Designing a minibinder against a PilZ domain-containing protein

The target is a PilZ domain-containing protein from Gammaproteobacteria, possibly just one domain of it.

Target sequence: MATNFNNERYYTSAGDIFSVLRTLQADRSGISIQFSGNGKMYNSLVLGVELKSRSFHLDEFTPREAHKQAQAGTPFSLRASINGIRVHAKDLVVEKVRKDSDGLYYEIKFPERLLYLQRRDAFRAWVPGTLMVASSCTNKKHPEGIKGRILNMSATGFRLQVDGKVEPAPAMLEEFALVISLPLIDHDLSCPVEAVYAEYQQERNQTTLGFRFGDMNRADQVAVNRFVTQLQRESIA

Starting binder, 76 residues: SEEERRKLLADRLYNALQRIIRLYRENREEFERNGINHEEAVRILWRRYNSFMKFMGRRERRRIRRLINEFEEEEE

This is the structural model for those sequences.
């Protein structure tokens, strides 16, 4: 019996797209460019992102041969990675070719949707409903904490089920402070986490959030791995 | 400072690419016997640039792109 985990999500809100592009800019993530009908890959960087005009800027594509297709408005796709999570946008066109004292750059409108694919980095163990693993994720926007039940956990992250709608909804890569007690191993985990997924299910009035762990010390990493392993043993029994 | 580090890295990359270009020009027949023609040499330069482009500012990247573009334009 195959359990299929498909984490493909399309982000369509301007705010979410802005947040992802700003993260690519801030991290100086390498941008892979591929024109429609052409298998060759080109390179760029995000230079700027403007929410009000819903546009962003890419540095001159390299190698230079790409410029003819960029100038002609040939549709292209953009691929990048944020901490192992793949970002993909299709059907982009260069709206304007611009130049300043530092060279050429391109103005592109936000895509209609942005694919955000979470890679599975480690085995995920489901937390049985009879084992109530409660957690709290806090930050400035959520000072009382987003409280919920852990649905599953891996070495790199977890999913949280929250009763009701989470307001404001967590943005992509928004940082939180996690506090959780891991019951099977008697370990208290406290570490930074980043939101990577949010979905409200109106029919059930529940929100599912995905978080990935930030920097953890070795003891916390060992504890998470042991907890995941113990969950696997319990589920087999 | 971060700015000074970025400028230093860019200068080092620029000089390294210039040396590769010089070595190719001076030893073209040897490179070609080993399967590195002009087109492949250009690809090597772009791979090096791409590996470091995020560690440089826009002005430094433009300078290096110009160096590689000038070499690419040479008919060989």
């Amino acid at each position: 019996m195959a359990t299929n985990f498909n984490n493909e999500r399309y982000y369509t809100s301007a705010g979410d797209i802005f947040s992802v592009l700003r993260t690519l800019q801030a991290d100086r993530s390498g941008i892979s460019i591929q024109f429609s009908g052409n298998g060759k890959m080109y390179n760029s960087l995000v230079l700027g992102v403007e929410l009000k005009s819903r546009s962003f800027h890419l540095d001159e594509f390299t190698p230079r041969e790409a410029h003819k297709q960029a100038q002609a408005g040939t549709p292209f796709s953009l691929r990048a990675s944020i901490n192992g999570i793949r970002v993909h946008a299709k059907d982009l066109v260069v709206e304007k070719v611009r130049k300043d004292s530092d060279g050429l750059y391109y103005e592109i409108k936000f895509p209609e949707r942005l694919l955000y694919l979470q890679r599975r980095d480690a085995f995920r163990a489901w937390v049985p409903g009879t084992l109530m693993v409660a957690s709290s994720c806090t930050n400035k926007k959520h000072p009382e904490g987003i409280k919920g039940r852990i649905l599953n956990m891996s070495a790199t992250g977890f999913r949280l089920q929250v009763d009701g709608k989470v307001e404001p909804a967590p943005a992509m890569l928004e940082e939180f402070a996690l506090v959780i007690s891991l019951p099977l191993i008697d370990h208290d985990l406290s570490c930074p986490v980043e939101a990577v997924y949010a979905e409200y299910q109106q029919e059930r009035n529940q929100t599912t959030l995905g978080f990935r762990f930030g920097d953890m010390n070795r003891a916390d990493q060992v504890a998470v791995n042991r907890f995941v392993t113990q969950l696997q043993r319990e589920s087999i029994a | 400072s971060e700015e000074e580090r970025r400028k230093l890295l860019a200068d080092r990359l620029y000089n390294a690419l210039q040396r590769i270009i010089r070595l190719y020009r001076e030893n073209r027949e040897e490179f070609e016997r080993n399967g590195i023609n002009h087109e492949e040499a250009v690809r090597i330069l772009w791979r090096r640039y791409n590996s470091f482009m995020k560690f440089m500012g826009r002005r430094e990247r433009r300078r290096i792109r110009r160096l590689i573009n000038e070499f690419e334009e040479e008919e060989e």

The target's site combines strand residues (N43, S44, L47, D59, L104, Y105), loop residues (R28, G30, L45, E60, T62, P63, D100 to G103) and the helical D27 and R64. The binder faces it mainly with helix 2, helix 3 and the loop between them.

All structures and outcomes here are computed, so a prediction, not an assay, decides each answer. Each design is made from, and compared with, the best one so far, called the reference. Changes are always in the binder.

1. Can R61->M be regarded as beneficial for predicted engagement of the target?

Result: No, it is strongly detrimental. In helix 3, binder R61 forms a salt bridge with target D59 and rests against target L45. Methionine is long but uncharged, and the variant cannot be placed reliably on the target, suggesting that the charge pair matters.

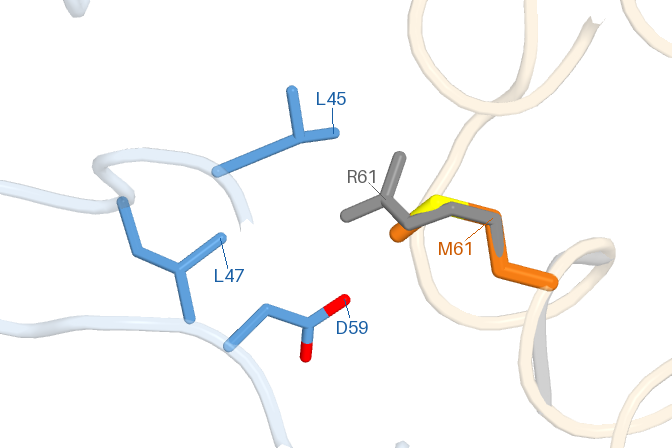
R61->M near target L45, L47 and D59, with the old side chain gray, the new one orange and target residues blue. In every panel, a dashed line is a polar contact in that particular model; some don't hold up in repeat predictions, and the text doesn't count them.

2. What is the expected binding outcome of N69->E?

Result: Probably diminished binding. Both side chains touch target R64 from helix 3, but glutamate brings a negative charge near target E60 without forming a salt bridge to R64. Uncompensated repulsion is a plausible cause.

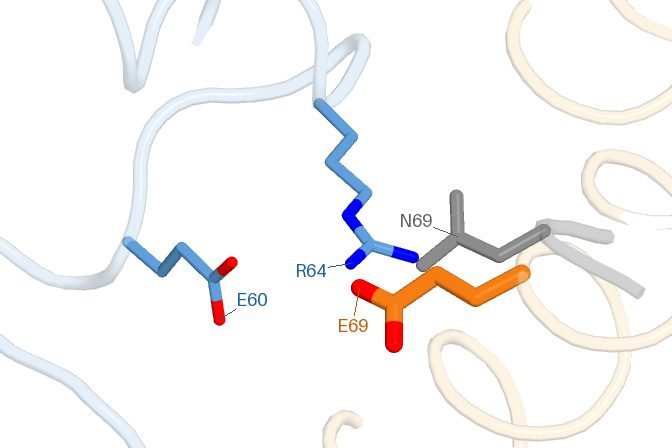
N69->E beside target E60 and R64.

3. Is the W46->N + N69->D design predicted to outperform the reference in binding?

Result: No, it underperforms badly. In the reference, W46 of helix 2 lies against target T62 and P63, and binder N69 against target R64. The variant yields no dependable binding geometry, and the loss cannot be assigned to either change alone.

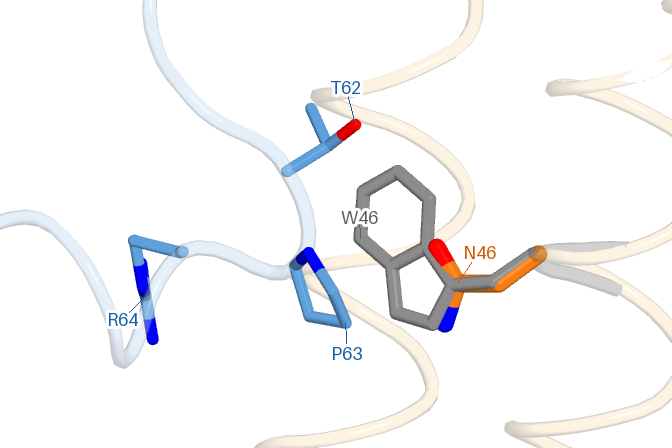
W46->N, overlaid on the reference pose, with target T62, P63 and R64.

4. Does R61->F + R62->N strengthen the binder's modelled hold on the target?

Result: No, it gets much weaker. These helix 3 arginines supply a salt bridge to target D59 and a hydrogen bond to the backbone of target S101, respectively. Without them the binder's placement is uncertain. Losing the charge at 61 may be enough, as design 1 suggests.

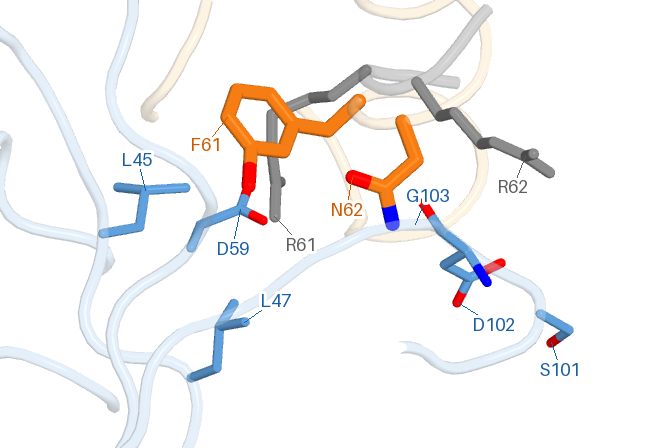
R61->F + R62->N among target L45, D59, S101 and G103.

5. Is R6->P + K54->L predicted to be affinity-enhancing, affinity-reducing or neutral?

Result: Sharply affinity-reducing. Binder R6, in helix 1, sits near the like-charged target R28, which the binder's loop residue K54 touches and hydrogen-bonds through its own backbone. No trustworthy complex emerges for the variant. Proline may disturb the helix, or leucine may suit the loop poorly.

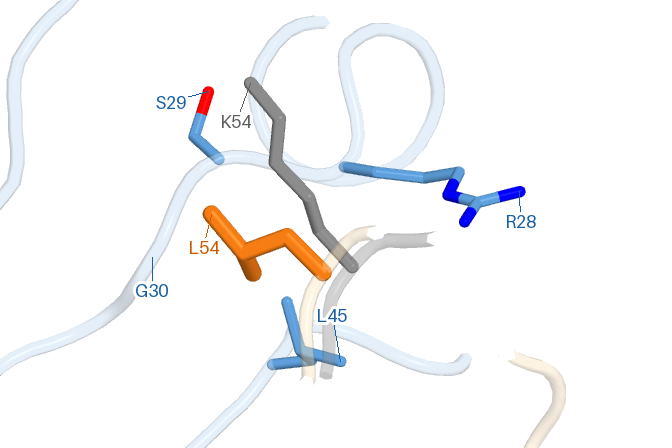
K54->L near target R28, G30 and L45.

6. Imagine a binder differing from the reference only by R62->T + N69->D. How would its predicted affinity compare?

Result: Higher, and it becomes the reference. In helix 3, binder T62 hydrogen-bonds to the target backbone at D102 instead of S101, still touching G103. Binder D69 lies near target E60 but, unlike the earlier glutamate, forms a salt bridge with target R64. Elsewhere, binder R66 gains a bridge to target E60, while binder R58 loses one to target D59. Either change, or both, may account for the gain.

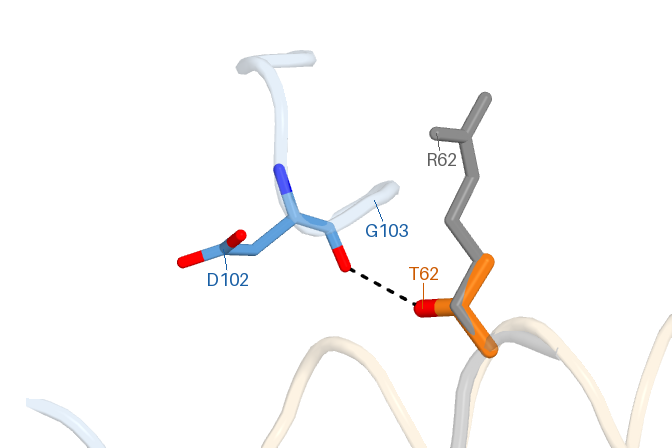
R62->T beside target D102 and G103.

7. Can K54->R + F55->L + R65->F be expected to benefit engagement of the target?

Result: No, it is highly detrimental. In the binder's loop, position 54 still hydrogen-bonds to target R28, and 55 has no lasting contact either way. In helix 3, F65 lies against target E60, T62 and R64 but cannot replace arginine's salt bridges to target D59 and E60. That loss is the likeliest cause, though it is not isolated.

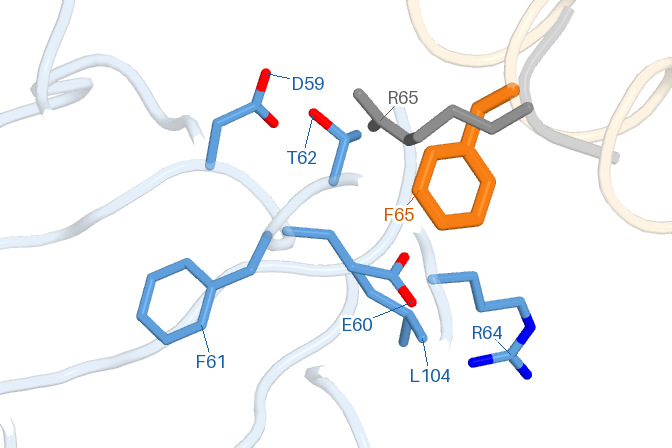
R65->F among target D59, E60, T62 and R64.

8. What is the expected effect of R59->K on binding?

Result: Probably unchanged binding, so the reference stays. Binder R59, in helix 3, forms a salt bridge with target D102, whereas lysine only grazes it. Binder K54 also loses its hydrogen bond to target R28. The bridge appears dispensable, at least while a positive charge remains.

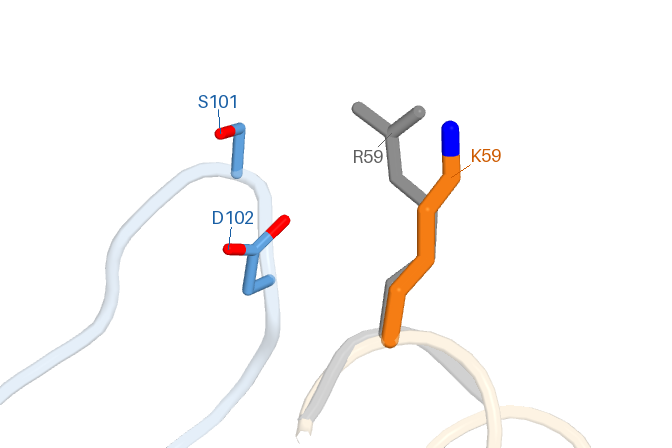
R59->K near target S101 and D102.

9. Is it fair to say that M56->E outperforms the reference in predicted binding?

Result: No, it underperforms. The binder's loop residue M56 hardly reaches target R28, while E56 gains a hydrogen bond to it through its own backbone. The contacts do not explain the decline.

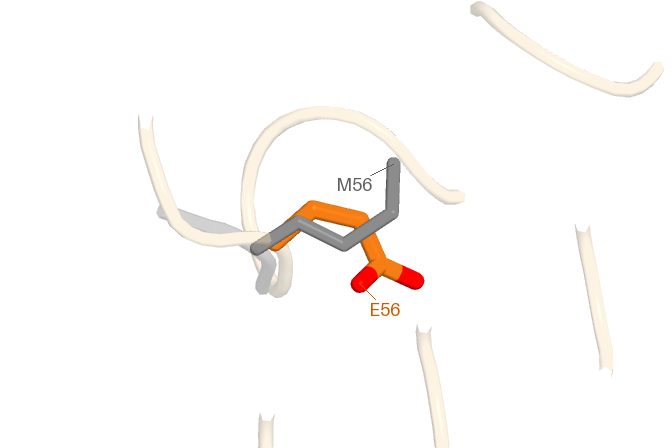
M56->E, with no target residue near enough to be drawn.

10. Does K54->Q + F55->H + R58->N strengthen the predicted grip on the target?

Result: No, it gets weaker. In the binder's loop, Q54 hydrogen-bonds to target R28 and touches G30, and H55 makes no steady contact. In helix 3, R58 had lain against target L47 and D102, paired with D100 and hydrogen-bonded to the G103 backbone. Short, neutral asparagine only brushes L47 and D102, which probably outweighs the loop's added contacts.

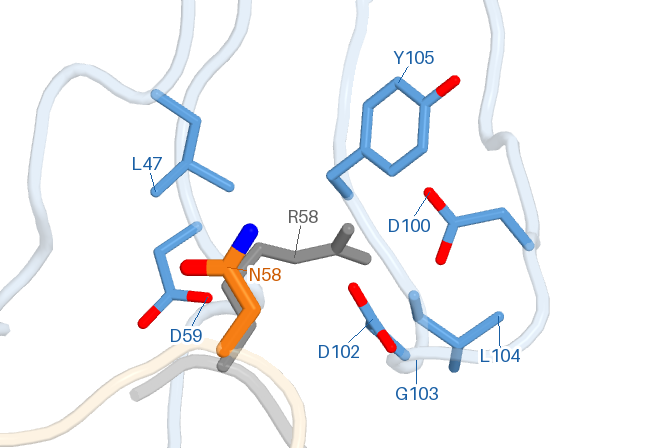
R58->N among target L47, D100, D102 and G103.

11. How should R61->F + E73->Q be classified in the prediction: affinity-enhancing, affinity-reducing or neutral?

Result: Strongly affinity-reducing. Helix 3 gives up the charges that pair R61 with target D59 and E73 with target R64, and no convincing docked arrangement remains. This again fits a need for R61, although the share due to Q73 is unknown.

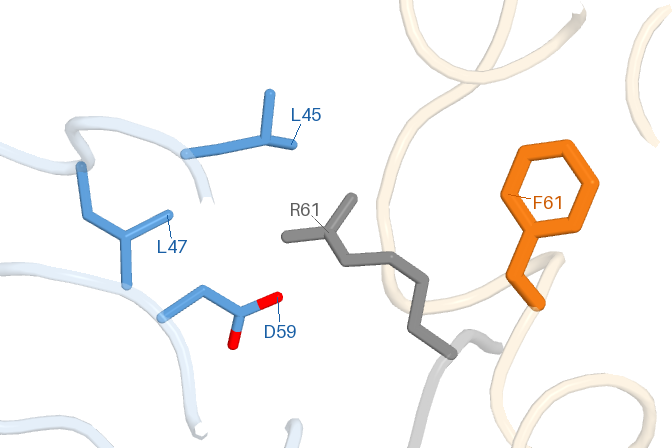
R61->F near target L45, L47 and D59.

12. Suppose the only change is D69->A. How would the computed affinity compare?

Result: Lower than the reference. Alanine still touches target R64 but cannot form the salt bridge, and binder R66 loses its bridge to target E60. New helix 2 contacts with target T62 and R64 do not compensate. Aspartate's pairing seems worth the nearby like charge of E60.

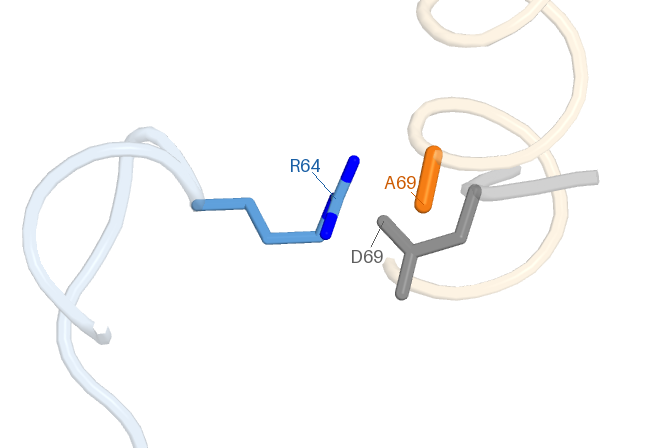
D69->A beside target R64.

13. Can N50->V + K54->R + E73->D be considered beneficial for modelled engagement?

Result: Yes, it is beneficial, and this is the new reference. In helix 2, V50 settles against target N43, which asparagine only skimmed. In the loop, R54 lies against target R28 and hydrogen-bonds to the backbones of D27 and R28, a role suited to arginine's several donors. Binder D73 preserves the salt bridge to target R64. The new contacts point to 50 and 54, but neither is tested alone.

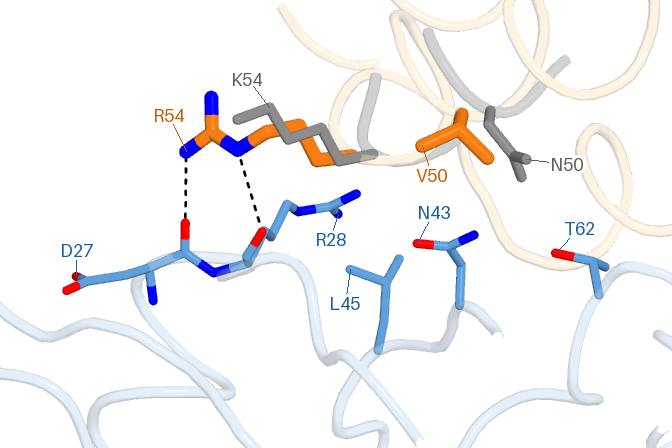
N50->V + K54->R with target D27, R28, N43 and T62.

14. What binding outcome is expected from M53->S + R59->H?

Result: Probably diminished binding. The binder's loop residue M53 stretches across target N43, S44 and L45, while little serine scarcely reaches L45. Binder H59 loses the salt bridge to target D102. Since design 8 tolerates losing that bridge, the missing methionine is the stronger suspect, though histidine also gives up most of the positive charge.

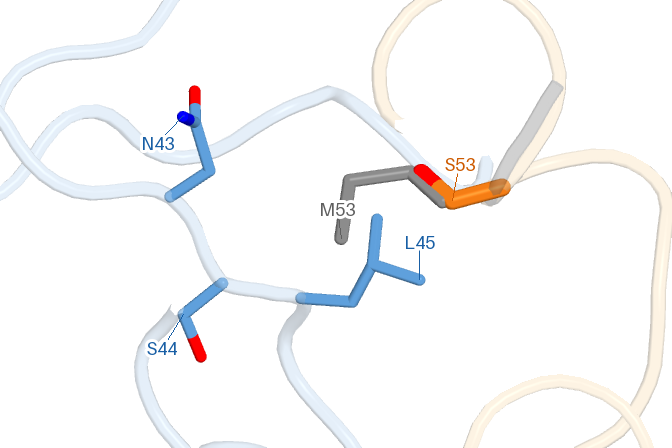
M53->S beside target N43, S44 and L45.

15. Is the W46->N design expected to outperform the reference in binding?

Result: Yes, it outperforms the reference and replaces it. In helix 2, the smaller N46 keeps contact with target P63 but leaves target T62. Binder E72 now meets target R64 and no longer sits near the like-charged target E65, so removing bulk may let helix 3 seat better. N46 and D69 fare badly together in design 3, which suggests that their value depends on the other changes adopted since.

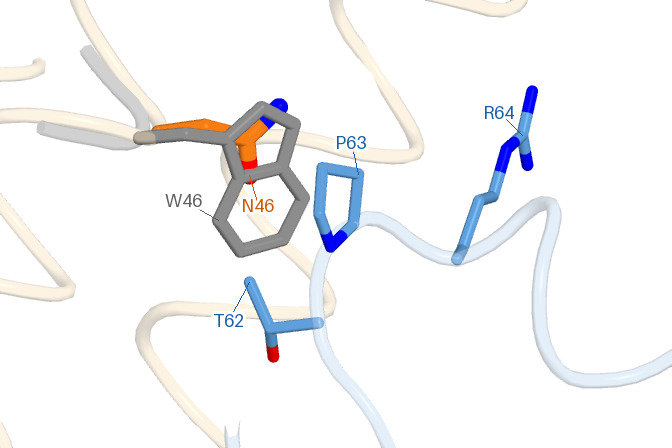
W46->N near target T62, P63 and R64.

16. Does H38->W + M53->Q + M56->L tighten the binder's predicted hold?

Result: No, it loosens. Position 38 in helix 2 has no stable target contact before or after, and the loop's L56 gains a backbone hydrogen bond to target R28. Binder Q53 retains target L45 but loses N43 and S44, so polar glutamine may cover this patch less well than methionine.

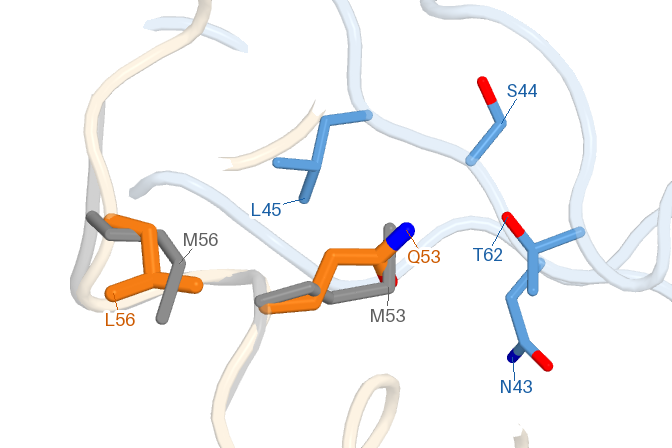
M53->Q + M56->L with target N43, S44, L45 and T62.

17. Does R58->L + T62->W + R65->Y rate as enhancing, reducing or neutral for predicted affinity?

Result: Greatly reducing. In the reference, binder R58 pairs with target D59 and D100, binder R65 with target D59 and E60, and binder T62 fits against target D102 and G103. The variant has no credible position on the target. Stripping positive charge from helix 3 and adding bulk beside the target's loop could both contribute.

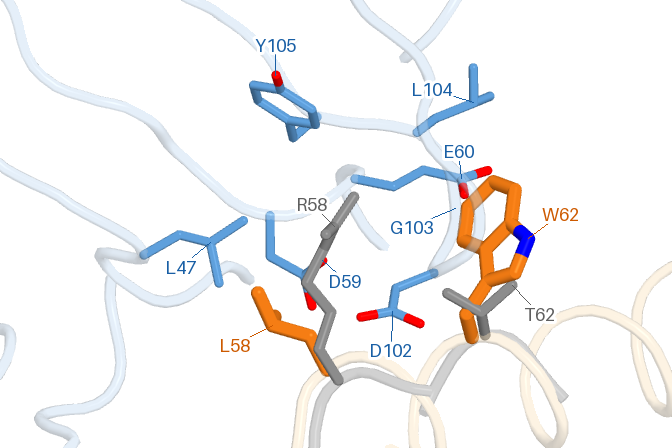
R58->L + T62->W, overlaid on the reference pose, with target L47, D59, D102 and G103.

18. Picture the reference with only R43->D + M53->Q. How would its expected affinity compare?

Result: Lower than the reference. Binder position 43, in helix 2, makes no persistent contact in either form. Binder Q53 again keeps only target L45, and new contacts from binder N46 and V50 to target T62 do not make up for it. The recurring pattern implicates position 53, although it is never changed alone.

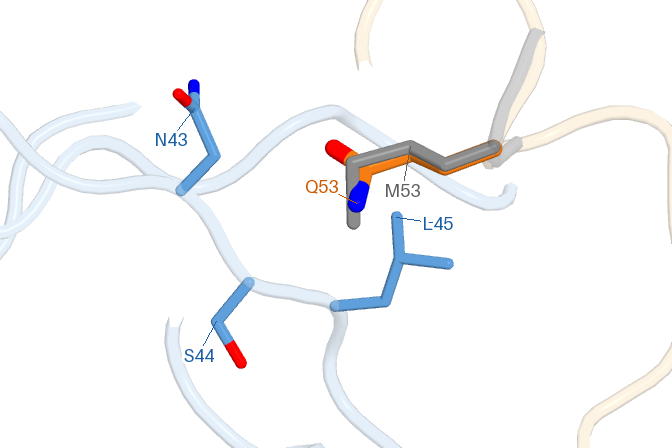
M53->Q beside target N43, S44 and L45.

The best overall is design 15, carrying W46->N + N50->V + K54->R + R62->T + N69->D + E73->D. It is predicted to bind far better than the starting binder, with a confidently modelled interface.

Final sequence: SEEERRKLLADRLYNALQRIIRLYRENREEFERNGINHEEAVRILNRRYVSFMRFMGRRERTRIRRLIDEFEDEEE

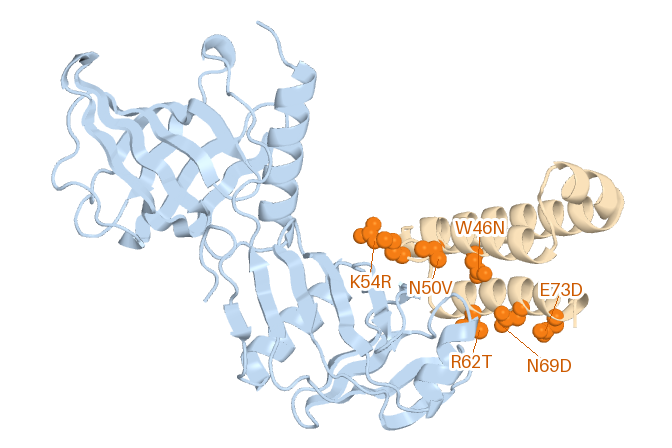
The final complex, with the target pale blue, the binder pale orange and side chains that differ from the start as orange spheres.

The predictions favor a binder whose helix 3 mirrors the target's charges. Arginines at 58, 61 and 65 meet the acidic target residues D59, E60 and D100, supported by binder R66; the evidence is most direct for R61. Farther along, binder D69, E72 and D73 pair with target R64, and position 59 accepts arginine or lysine.

They also favor methionine at binder position 53, spanning target N43 to L45. Threonine at 62 and arginine at 54 offer hydrogen bonds to the target's backbone, and valine at 50 supplies compact packing, though each is supported only in combination. With these in place, asparagine is preferred to tryptophan at 46.

The changes to avoid, by these predictions, are neutral replacements for the arginines at 58, 61 and 65, small or polar residues at 53, glutamate at 56, and glutamate or alanine at 69.